# Shaping a nanobody against a cellobiose PTS IIA component

The target is a bacterial cellobiose PTS family porter IIA component.

Target sequence: MKKEDLQLAAFEIILNSGNARTLVHEAFNAMRDKNNQLAKQKLQEANDELLKAHQAQTDLLQEYANGTEIEMEIIMVHAQDHLMTTMTLREVAIEMLTLYQKVNEKGISS

Starting nanobody, numbered sequentially along its chain: DVQLVESGGGLVQAGGSLRLSCAASGFDFSNSYMYWGRQAPGKGREWVSGISGDEDITAYASSVKGRFTISRDNAKNTLYLQMNNLKPEDTALYYCARTDTDEDGQVYWGQGTQVTVSS

The predicted pose of the binder on its target:
């Protein structure tokens, strides 16, 4: 695999993961504004962005499994970290949505 | 505050060229990954090109490779996209973006500049 192809994959993962992270924060804002439907929509959009990033990772793993020699670069380590932490943040946001829904049903917020 | 202001868009004939600029402020431009993206009417936003802070790493979507060149001037906090041999399918609203994993990991997009390529 060319160094350039690995760098391309890393750029895609970073961008798509970053877009997803923005959407997760927008979901938190929607939760605070009592708009749980919008929050759910934003978390789904974040998942769609993460699937794009995961596809780039899957393609790389298929190249490795096919015997392609892959020289790892620090930008790809950075990209993987970005992807995994964003996936975790989205999982937390899903749980937080459930909490906000429960709070809103009780009428605790003003 | 992060600000990204794109300029240089316009109407151009197929086969023509345009150079887009993105003025950046409110963040450490020279250490940030910078991107160009675009959104055609009725379609989702797609990435076009990316460049590292030190300019050693550049990447292009397959649809623009060989026709578009990304560059940056860190002294002027400005990102560029040279677009050559433009095609009608390049018609889109072009955005610059930054991502920085040293902060919050979020992508910040500009307002966009319209590029229209007539056949």
């Amino acid at each position: 695999m060319k160094k350039e192809d690995l760098q391309l994959a890393a750029f895609e993962i970073i961008l798509n993961s970053g877009n997803a992270r923005t959407l997760v924060h927008e979901a938190f804002n929607a939760m605070r504004d009592k708009n749980n439907q919008l929050a759910k929509q934003k978390l789904q959009e974040a998942n769609d962005e993460l699937l794009k990033a995961h596809q780039a990772q899957t393609d790389l793993l298929q190249e490795y499994a096919n015997g392609t020699e892959i020289e790892m670069e620090i930008i790809m380590v950075h990209a993987q970290d970005h992807l995994m932490t964003t996936m975790t943040l989205r999982e937390v946001a899903i749980e937080m949505l459930t909490l906000y829904q429960k709070v809103n049903e009780k009428g605790i917020s003003s | 505050d992060v600000q990204l202001v794109e300029s240089g868009g316009g109407l151009v004939q197929a086969g023509g060229s345009l150079r887009l600029s993105c003025a950046a402020s409110g963040f450490d431009f020279s250490n940030s990954y910078m991107y160009w993206g675009r959104q055609a009417p009725g379609k989702g936003r797609e990435w076009v090109s990316g460049i590292s802070g030190d300019e050693d790493i550049t990447a292009y979507a397959s649809s623009v490779k060989g026709r578009f060149t990304i560059s940056r001037d860190n002294a002027k906090n400005t990102l560029y996209l040279q677009m050559n041999n433009l095609k009608p399918e390049d018609t889109a609203l072009y955005y610059c973006a930054r991502t920085d994993t040293d902060e919050d990991g979020q992508v910040y997009w500009g307002q966009g500049t319209q590029v229209t390529v007539s056949s």

All structures and outcomes here come from computed predictions of the interface, and none from measurement.

## CDR1 and CDR3

Step 1. What happens when the starting binder takes Y33S in CDR1 and T101Q in CDR3?

Prediction: The pair is disfavored by the calculation. In the starting design, binder Y33 rests against target F11, I75 and H78, while binder T101 touches target H78 and H82 and hydrogen-bonds to H78. The variant cannot be placed reliably on the target. Losing an aromatic ring beside hydrophobic residues is a plausible cost, but either substitution could be responsible. The starting design remains the parent, the best design so far and the basis for the next step.

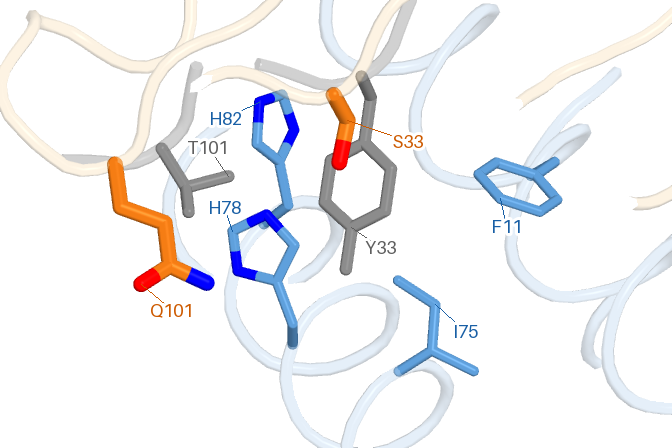
Y33S and T101Q near target F11, I75, H78 and H82, with old side chains in gray, new ones in orange and target residues in blue. Throughout, dashed lines are the polar contacts of just the one model drawn; the discussion ignores those that don't recur across predictions.

Step 2. How does the binder fare with Y35I in CDR1 and Q106T in CDR3?

Prediction: Together they are predicted to destabilize the complex, so the parent stays. Binder Y35 lies against target F11 and L15 and hydrogen-bonds to the F11 backbone, and binder Q106 runs alongside target R21, T22 and H25. Both replacements are shorter, and the isoleucine side chain cannot form a hydrogen bond. The variant has no dependable bound model, and the two effects cannot be separated.

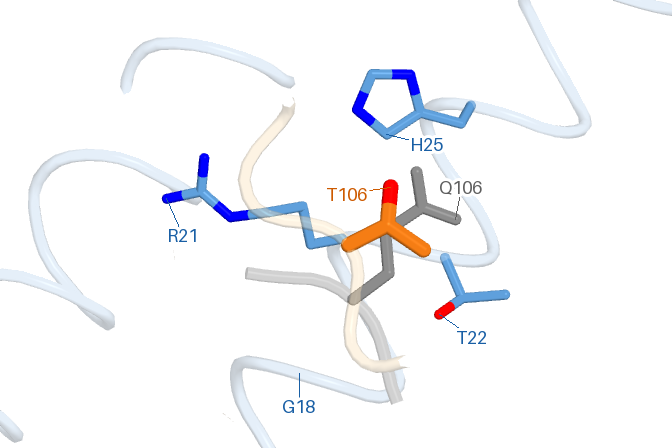
Q106T beside target G18, R21, T22 and H25.

Step 3. What does Q106R do on its own?

Prediction: The calculation finds little difference, and the parent keeps Q106. Arginine meets the same target residues as glutamine: R21, T22 and H25. Either long, flexible side chain seems able to cover this patch, with no evident net penalty for a positive charge near target R21.

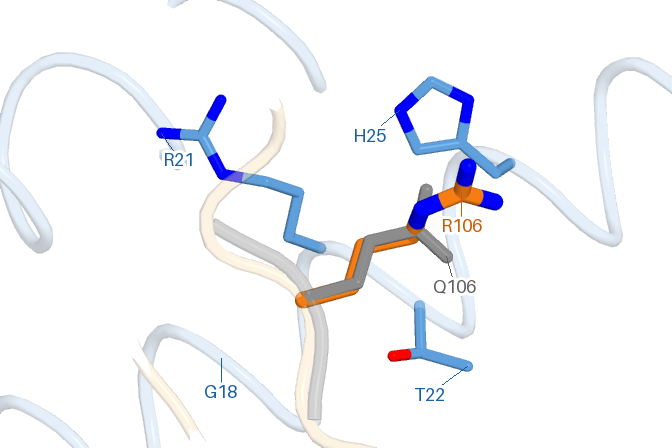
Q106R with target G18, R21, T22 and H25.

Step 4. What follows from Y33F, which removes the tyrosine hydroxyl?

Prediction: Modelled stability is about the same, and the substitution is not carried forward. The phenylalanine ring keeps the contacts with target F11, I75 and H78 and also reaches I14. This suggests that the ring does most of the work at binder position 33, and it shows that an added contact need not improve a design.

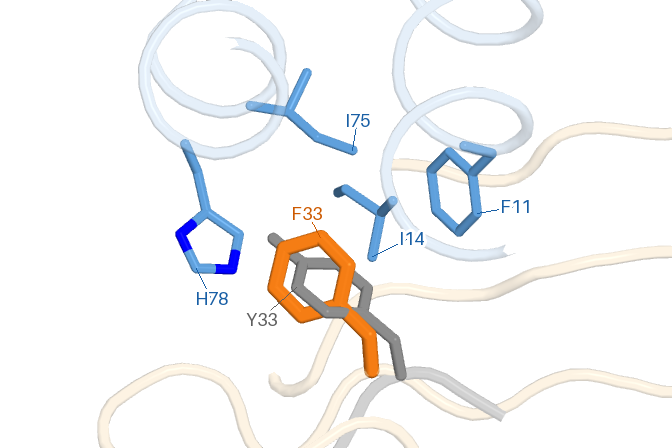
Y33F among target F11, I14, I75 and H78.

## CDR2 beside target F11

Step 5. How does the complex respond to G50Y in the binder's CDR2?

Prediction: The calculation strongly disfavors it, and the glycine stays. Binder G50 only grazes target F11, and with tyrosine there the binder has no well-defined placement. Binder Y33, Y35, I57 and A59 already surround F11, so a likely explanation is that another large ring has nowhere to go.

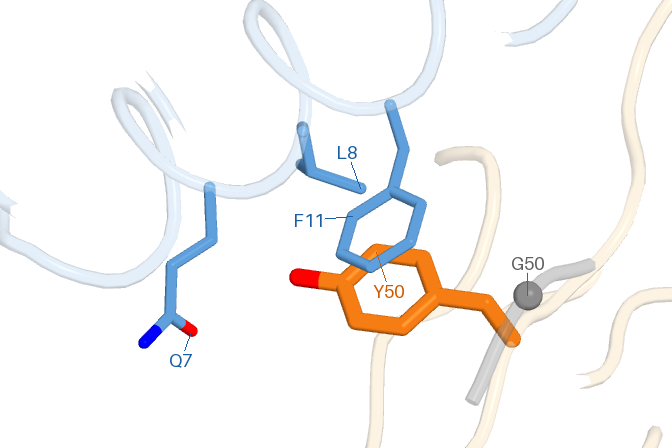
G50Y near target Q7, L8 and F11.

## The flanks of CDR3

Step 6. What is the effect of V107A in CDR3?

Prediction: It is predicted to stabilize the complex, and the variant becomes the parent. Binder V107 touches target L15, G18 and N19, and its backbone hydrogen-bonds to target T22. Alanine gives up L15, keeps the rest and adds a backbone-to-backbone hydrogen bond with target G18. Meanwhile, binder T99 picks up a contact with L15. Glycine leaves a flat spot on the target helix, and the smaller alanine probably lets the binder's main chain settle closer to it.

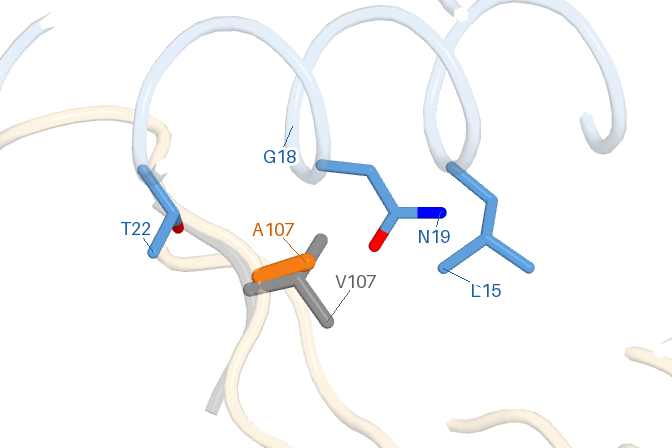
V107A opposite target L15, G18, N19 and T22.

Step 7. With A107 in place, what does T99V do on the other flank of CDR3?

Prediction: The calculation favors it, so the parent now carries V107A and T99V. Both threonine and valine contact target I14 and L15. The two are nearly the same shape, but valine has a methyl group where threonine has a hydroxyl. The gain presumably comes from presenting a fully nonpolar surface to these aliphatic target side chains, which offer a hydroxyl no partner.

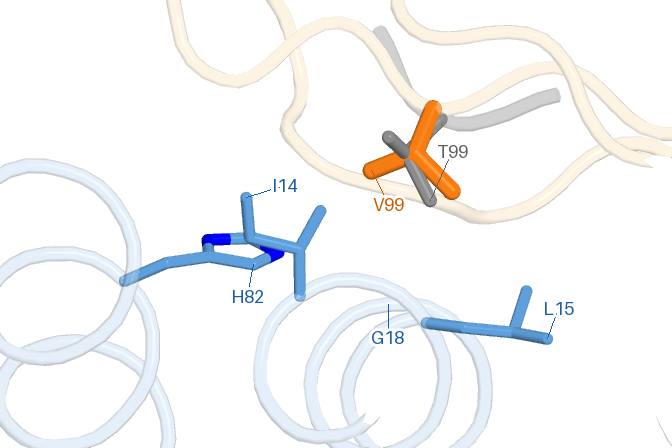
T99V with target I14, L15, G18 and H82.

## The loops around target F11, G18 and H82

Step 8. How does Y33F behave in this parent?

Prediction: It is again essentially neutral in the calculation, and Y33 is retained. Tyrosine and phenylalanine both lie against target F11, I14 and I75. The same result in two backgrounds strengthens the inference that the hydroxyl adds little in these designs.

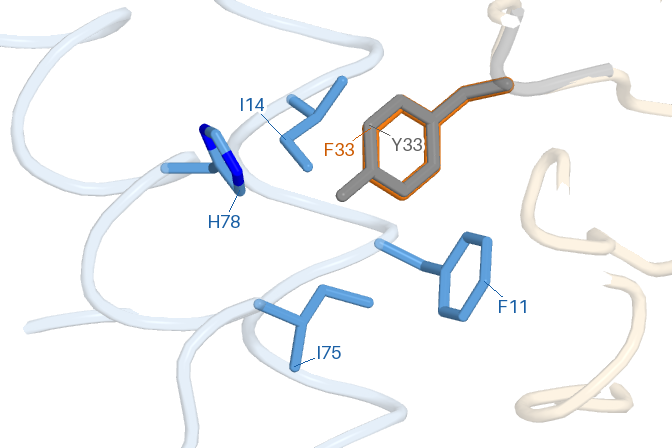
Y33F beside target F11, I14, I75 and H78.

Step 9. What comes of G105V in CDR3?

Prediction: Valine is predicted to destabilize the complex and is not kept. The backbone of binder G105 hydrogen-bonds to target H82, whereas valine touches H82 without making that bond. Glycine can adopt backbone angles that are difficult for a branched residue, so the loop may need it to aim the bond at the histidine.

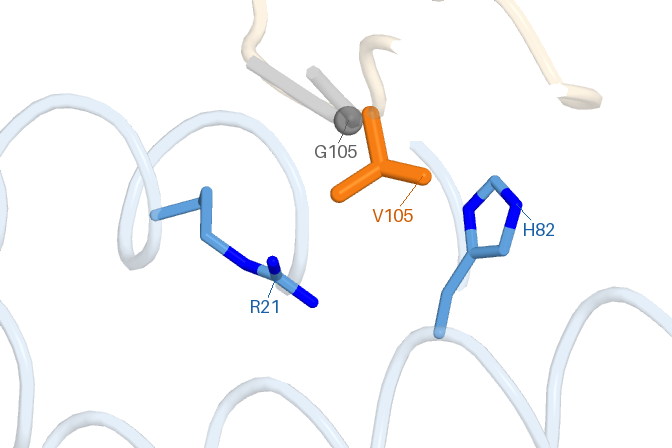
G105V near target R21 and H82.

Step 10. What if Y35R in CDR1 is combined with A59K in CDR2?

Prediction: This pair is heavily disfavored by the calculation, leaving the parent unchanged. Binder Y35 normally covers target F11 and L15 and bonds to the F11 backbone, while binder A59 sits against target L8 and F11. No trustworthy arrangement emerges for the variant. Long, charged side chains are probably costly to bury on this hydrophobic patch, though the share of each is unknown.

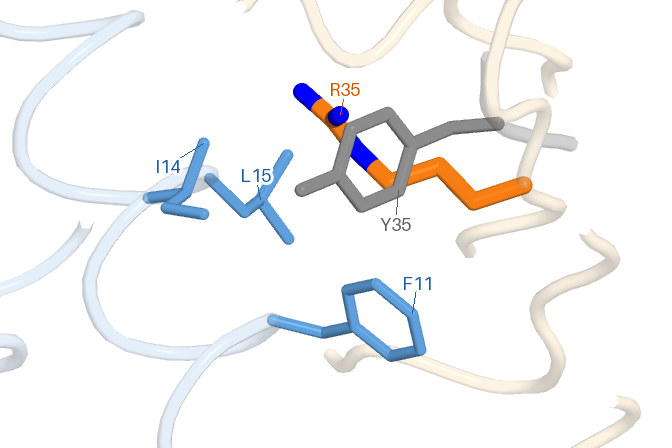
Y35R with target F11, I14 and L15.

Step 11. What does the calculation make of A107G?

Prediction: It predicts a large destabilization, and alanine stays. Binder A107 contacts target G18 and N19 and makes backbone hydrogen bonds to G18 and T22. Glycine could in principle form the same bonds, yet the variant's position on the target is uncertain. The alanine methyl may supply needed packing while restraining the backbone, so the benefit of shrinking this side chain does not extend to removing it.

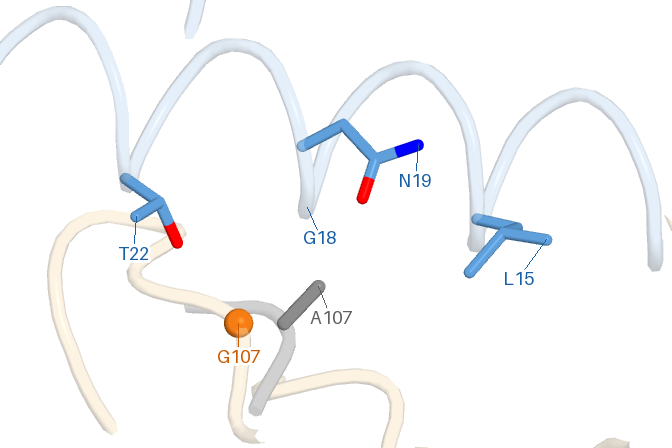
A107G, with the variant laid onto the parent's pose, beside target L15, G18, N19 and T22.

Step 12. How do Y33H in CDR1 and S52R in CDR2 act together?

Prediction: The combination is disfavored by the calculation and is dropped. Where binder Y33 contacts target F11, I14 and I75, histidine retains only I14. Binder S52 just brushes target F11, and arginine makes only glancing contact with F11, I74 and I75. The smaller, more polar ring seems to surrender hydrophobic packing that arginine does not replace, but neither substitution is tested alone.

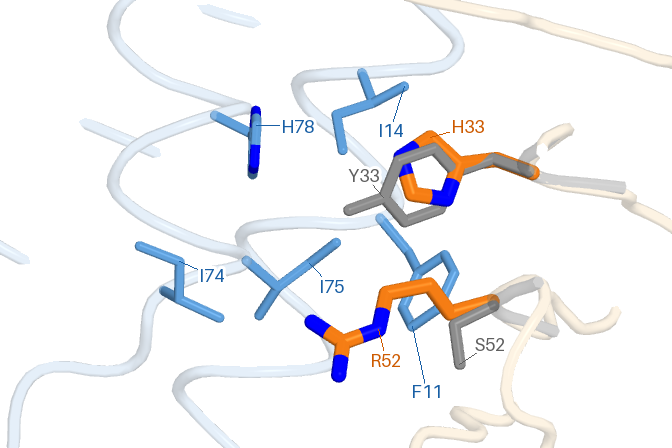
Y33H and S52R among target F11, I14, I74, I75 and H78.

Step 13. What results from A59F in CDR2?

Prediction: The complex is predicted to be much less stable, so the parent keeps A59. Phenylalanine touches target L8 and F11 just as alanine does, but nearby binder I57 loses its contact with target I75. The ring likely pushes CDR2 out of position. Even on a hydrophobic patch, a nonpolar side chain has to fit the available space.

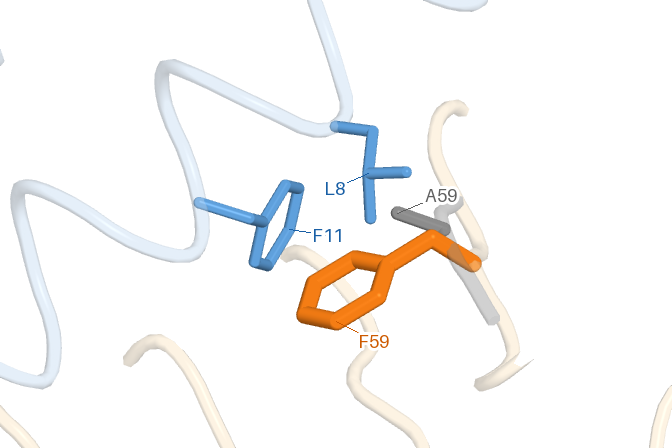
A59F against target L8 and F11.

## CDR3 along the target helices

Step 14. What happens when CDR3 takes both T101P and Q106R?

Prediction: The pair is favored by the calculation, and both join V107A and T99V in the parent. Going into this step, binder T101 contacts only target H82, and proline does the same. Binder R106 keeps glutamine's contacts with target R21, T22 and H25, so the contacts do not explain the gain. Proline may stiffen the loop in a suitable shape. However, Q106R is neutral alone only in an earlier parent (step 3), and T101P is never tried alone, so the credit belongs to the pair.

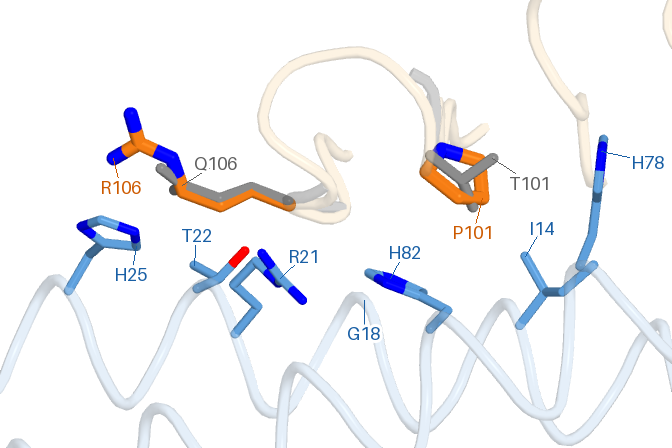
T101P and Q106R with target I14, G18, R21, T22, H25, H78 and H82.

Step 15. How does this parent respond to A107L?

Prediction: Leucine is strongly disfavored by the calculation and is not adopted. It preserves the backbone hydrogen bonds to target G18 and T22 and the contacts with G18 and N19, and it also reaches target L15. Its neighbors lose out: binder V99 no longer touches L15, and binder framework residue W109 no longer hydrogen-bonds to N19. Crowding is the likely cause. With glycine, valine and leucine all faring worse than alanine, the site appears best suited to a single methyl group.

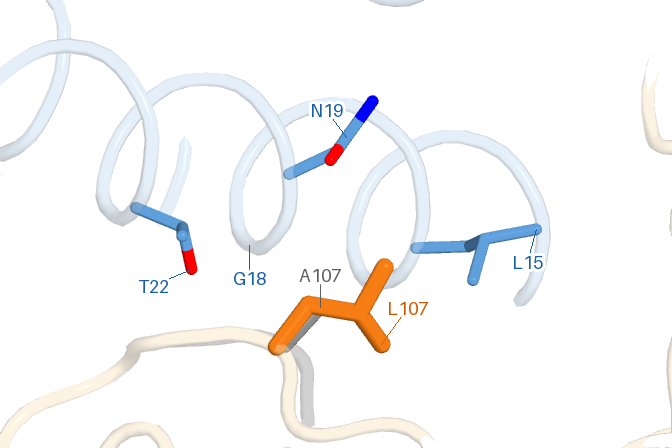
A107L opposite target L15, G18, N19 and T22.

Step 16. What is the consequence of D102S in CDR3?

Prediction: The predicted stability hardly moves, and the parent keeps D102. The aspartate only skims target H78, and serine has no consistent contact with the target. Binder position 102 seems peripheral enough that losing its negative charge matters little.

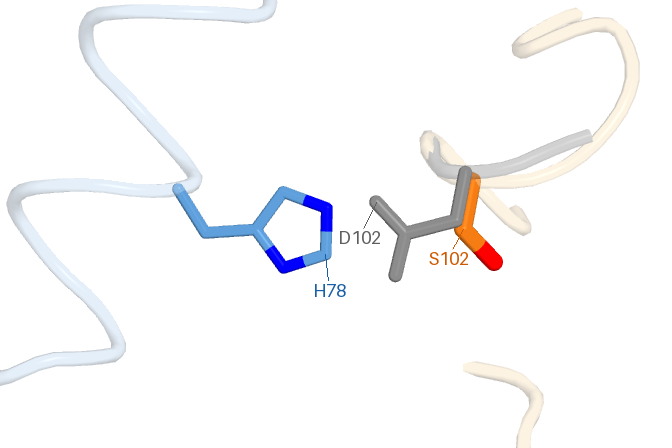
D102S near target H78.

## The CDR1 tyrosines

Step 17. What does Y35L do as a single substitution?

Prediction: It is predicted to destabilize the complex, so Y35 remains. Leucine still contacts target F11 and L15 but cannot make tyrosine's hydrogen bond to the F11 backbone. The bond between binder framework residue W47 and target E12 also disappears. Hydrophobic contact alone seems insufficient here, and tyrosine may help hold the neighboring framework in register.

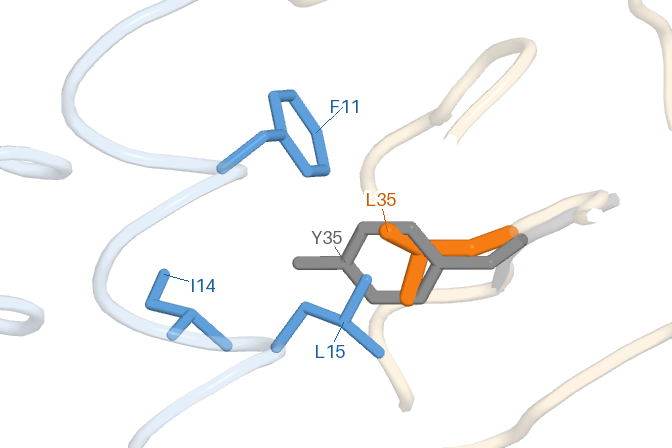
Y35L beside target F11, I14 and L15.

Step 18. How does the design fare with Y33T in CDR1 and T58I in CDR2?

Prediction: The calculation disfavors the pair by a wide margin, and neither is kept. In this parent, binder Y33 contacts target F11, I14 and I75 and hydrogen-bonds to H78; threonine retains only F11. Binder T58 lightly touches target Q7 and F11, and isoleucine grazes just F11. Binder P101 gains a contact with target I14, but binder W47 loses its bond to target E12. Loss of the ring is a plausible cause, though T58I may contribute.

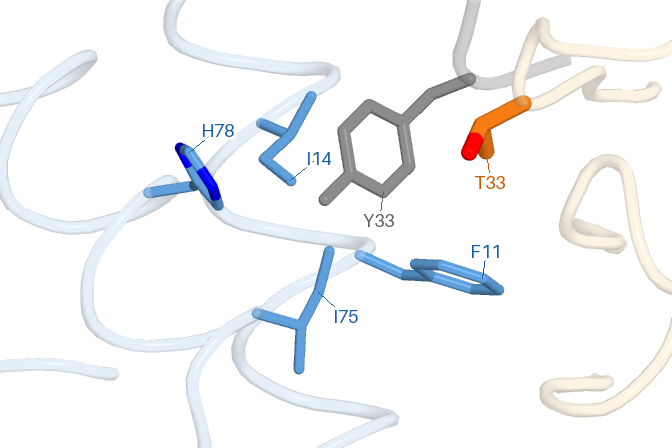
Y33T among target F11, I14, I75 and H78.

Step 19. What follows from Y33R in CDR1 together with D102E in CDR3?

Prediction: These substitutions are predicted to destabilize the complex, and the parent stands. Arginine keeps contact with target F11 and I14 but loses I75 and the hydrogen bond to H78. Binder E102, like the aspartate before it, scarcely reaches H78, and binder P101 again picks up target I14. The larger contact change is at position 33, where a flexible chain may only partly imitate a ring, but the pairing leaves the cause open.

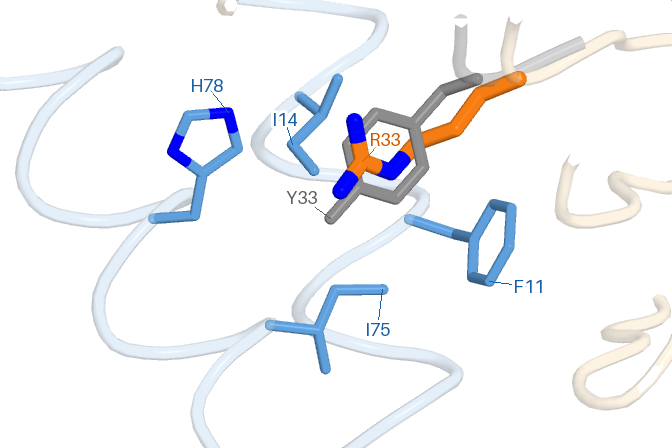
Y33R with target F11, I14, I75 and H78.

## The whole interface

The best design carries T99V, T101P, Q106R and V107A, all in CDR3. The calculation strongly favors it over the starting nanobody, although its modelled interface is only moderately certain.

Final sequence: DVQLVESGGGLVQAGGSLRLSCAASGFDFSNSYMYWGRQAPGKGREWVSGISGDEDITAYASSVKGRFTISRDNAKNTLYLQMNNLKPEDTALYYCARVDPDEDGRAYWGQGTQVTVSS

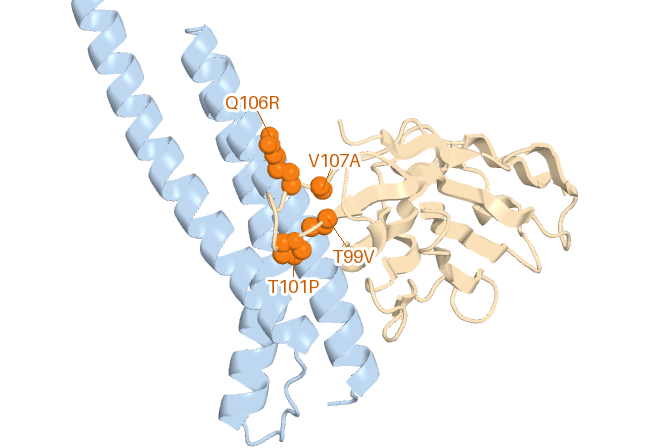
The final complex, with the target in pale blue, the binder in pale orange and side chains that differ from the start as orange spheres.

Around the target's hydrophobic patch of L8, F11, I14, L15 and I75, the predictions favor aromatic and compact nonpolar side chains. Binder position 33 does about equally well with tyrosine or phenylalanine where they are compared. Position 35 prefers tyrosine, which both packs and hydrogen-bonds, and position 99 prefers valine to threonine. Binder W47, I57 and W109 also form part of the modelled interface, though no step varies them.

Along target G18, T22 and H82, the predictions favor a close approach by the CDR3 backbone, with alanine at binder position 107 and glycine at 105. Proline at 101 and arginine at 106 are favored as a pair, while position 102 shows no preference between aspartate and serine.

The calculation argues against large rings at binder positions 50 and 59, valine at 105, and either enlarging or removing the methyl at 107. It also disfavors every variant that places a small, polar or charged residue at 33, 35 or 59 in place of the original, although those substitutions are only tested in pairs.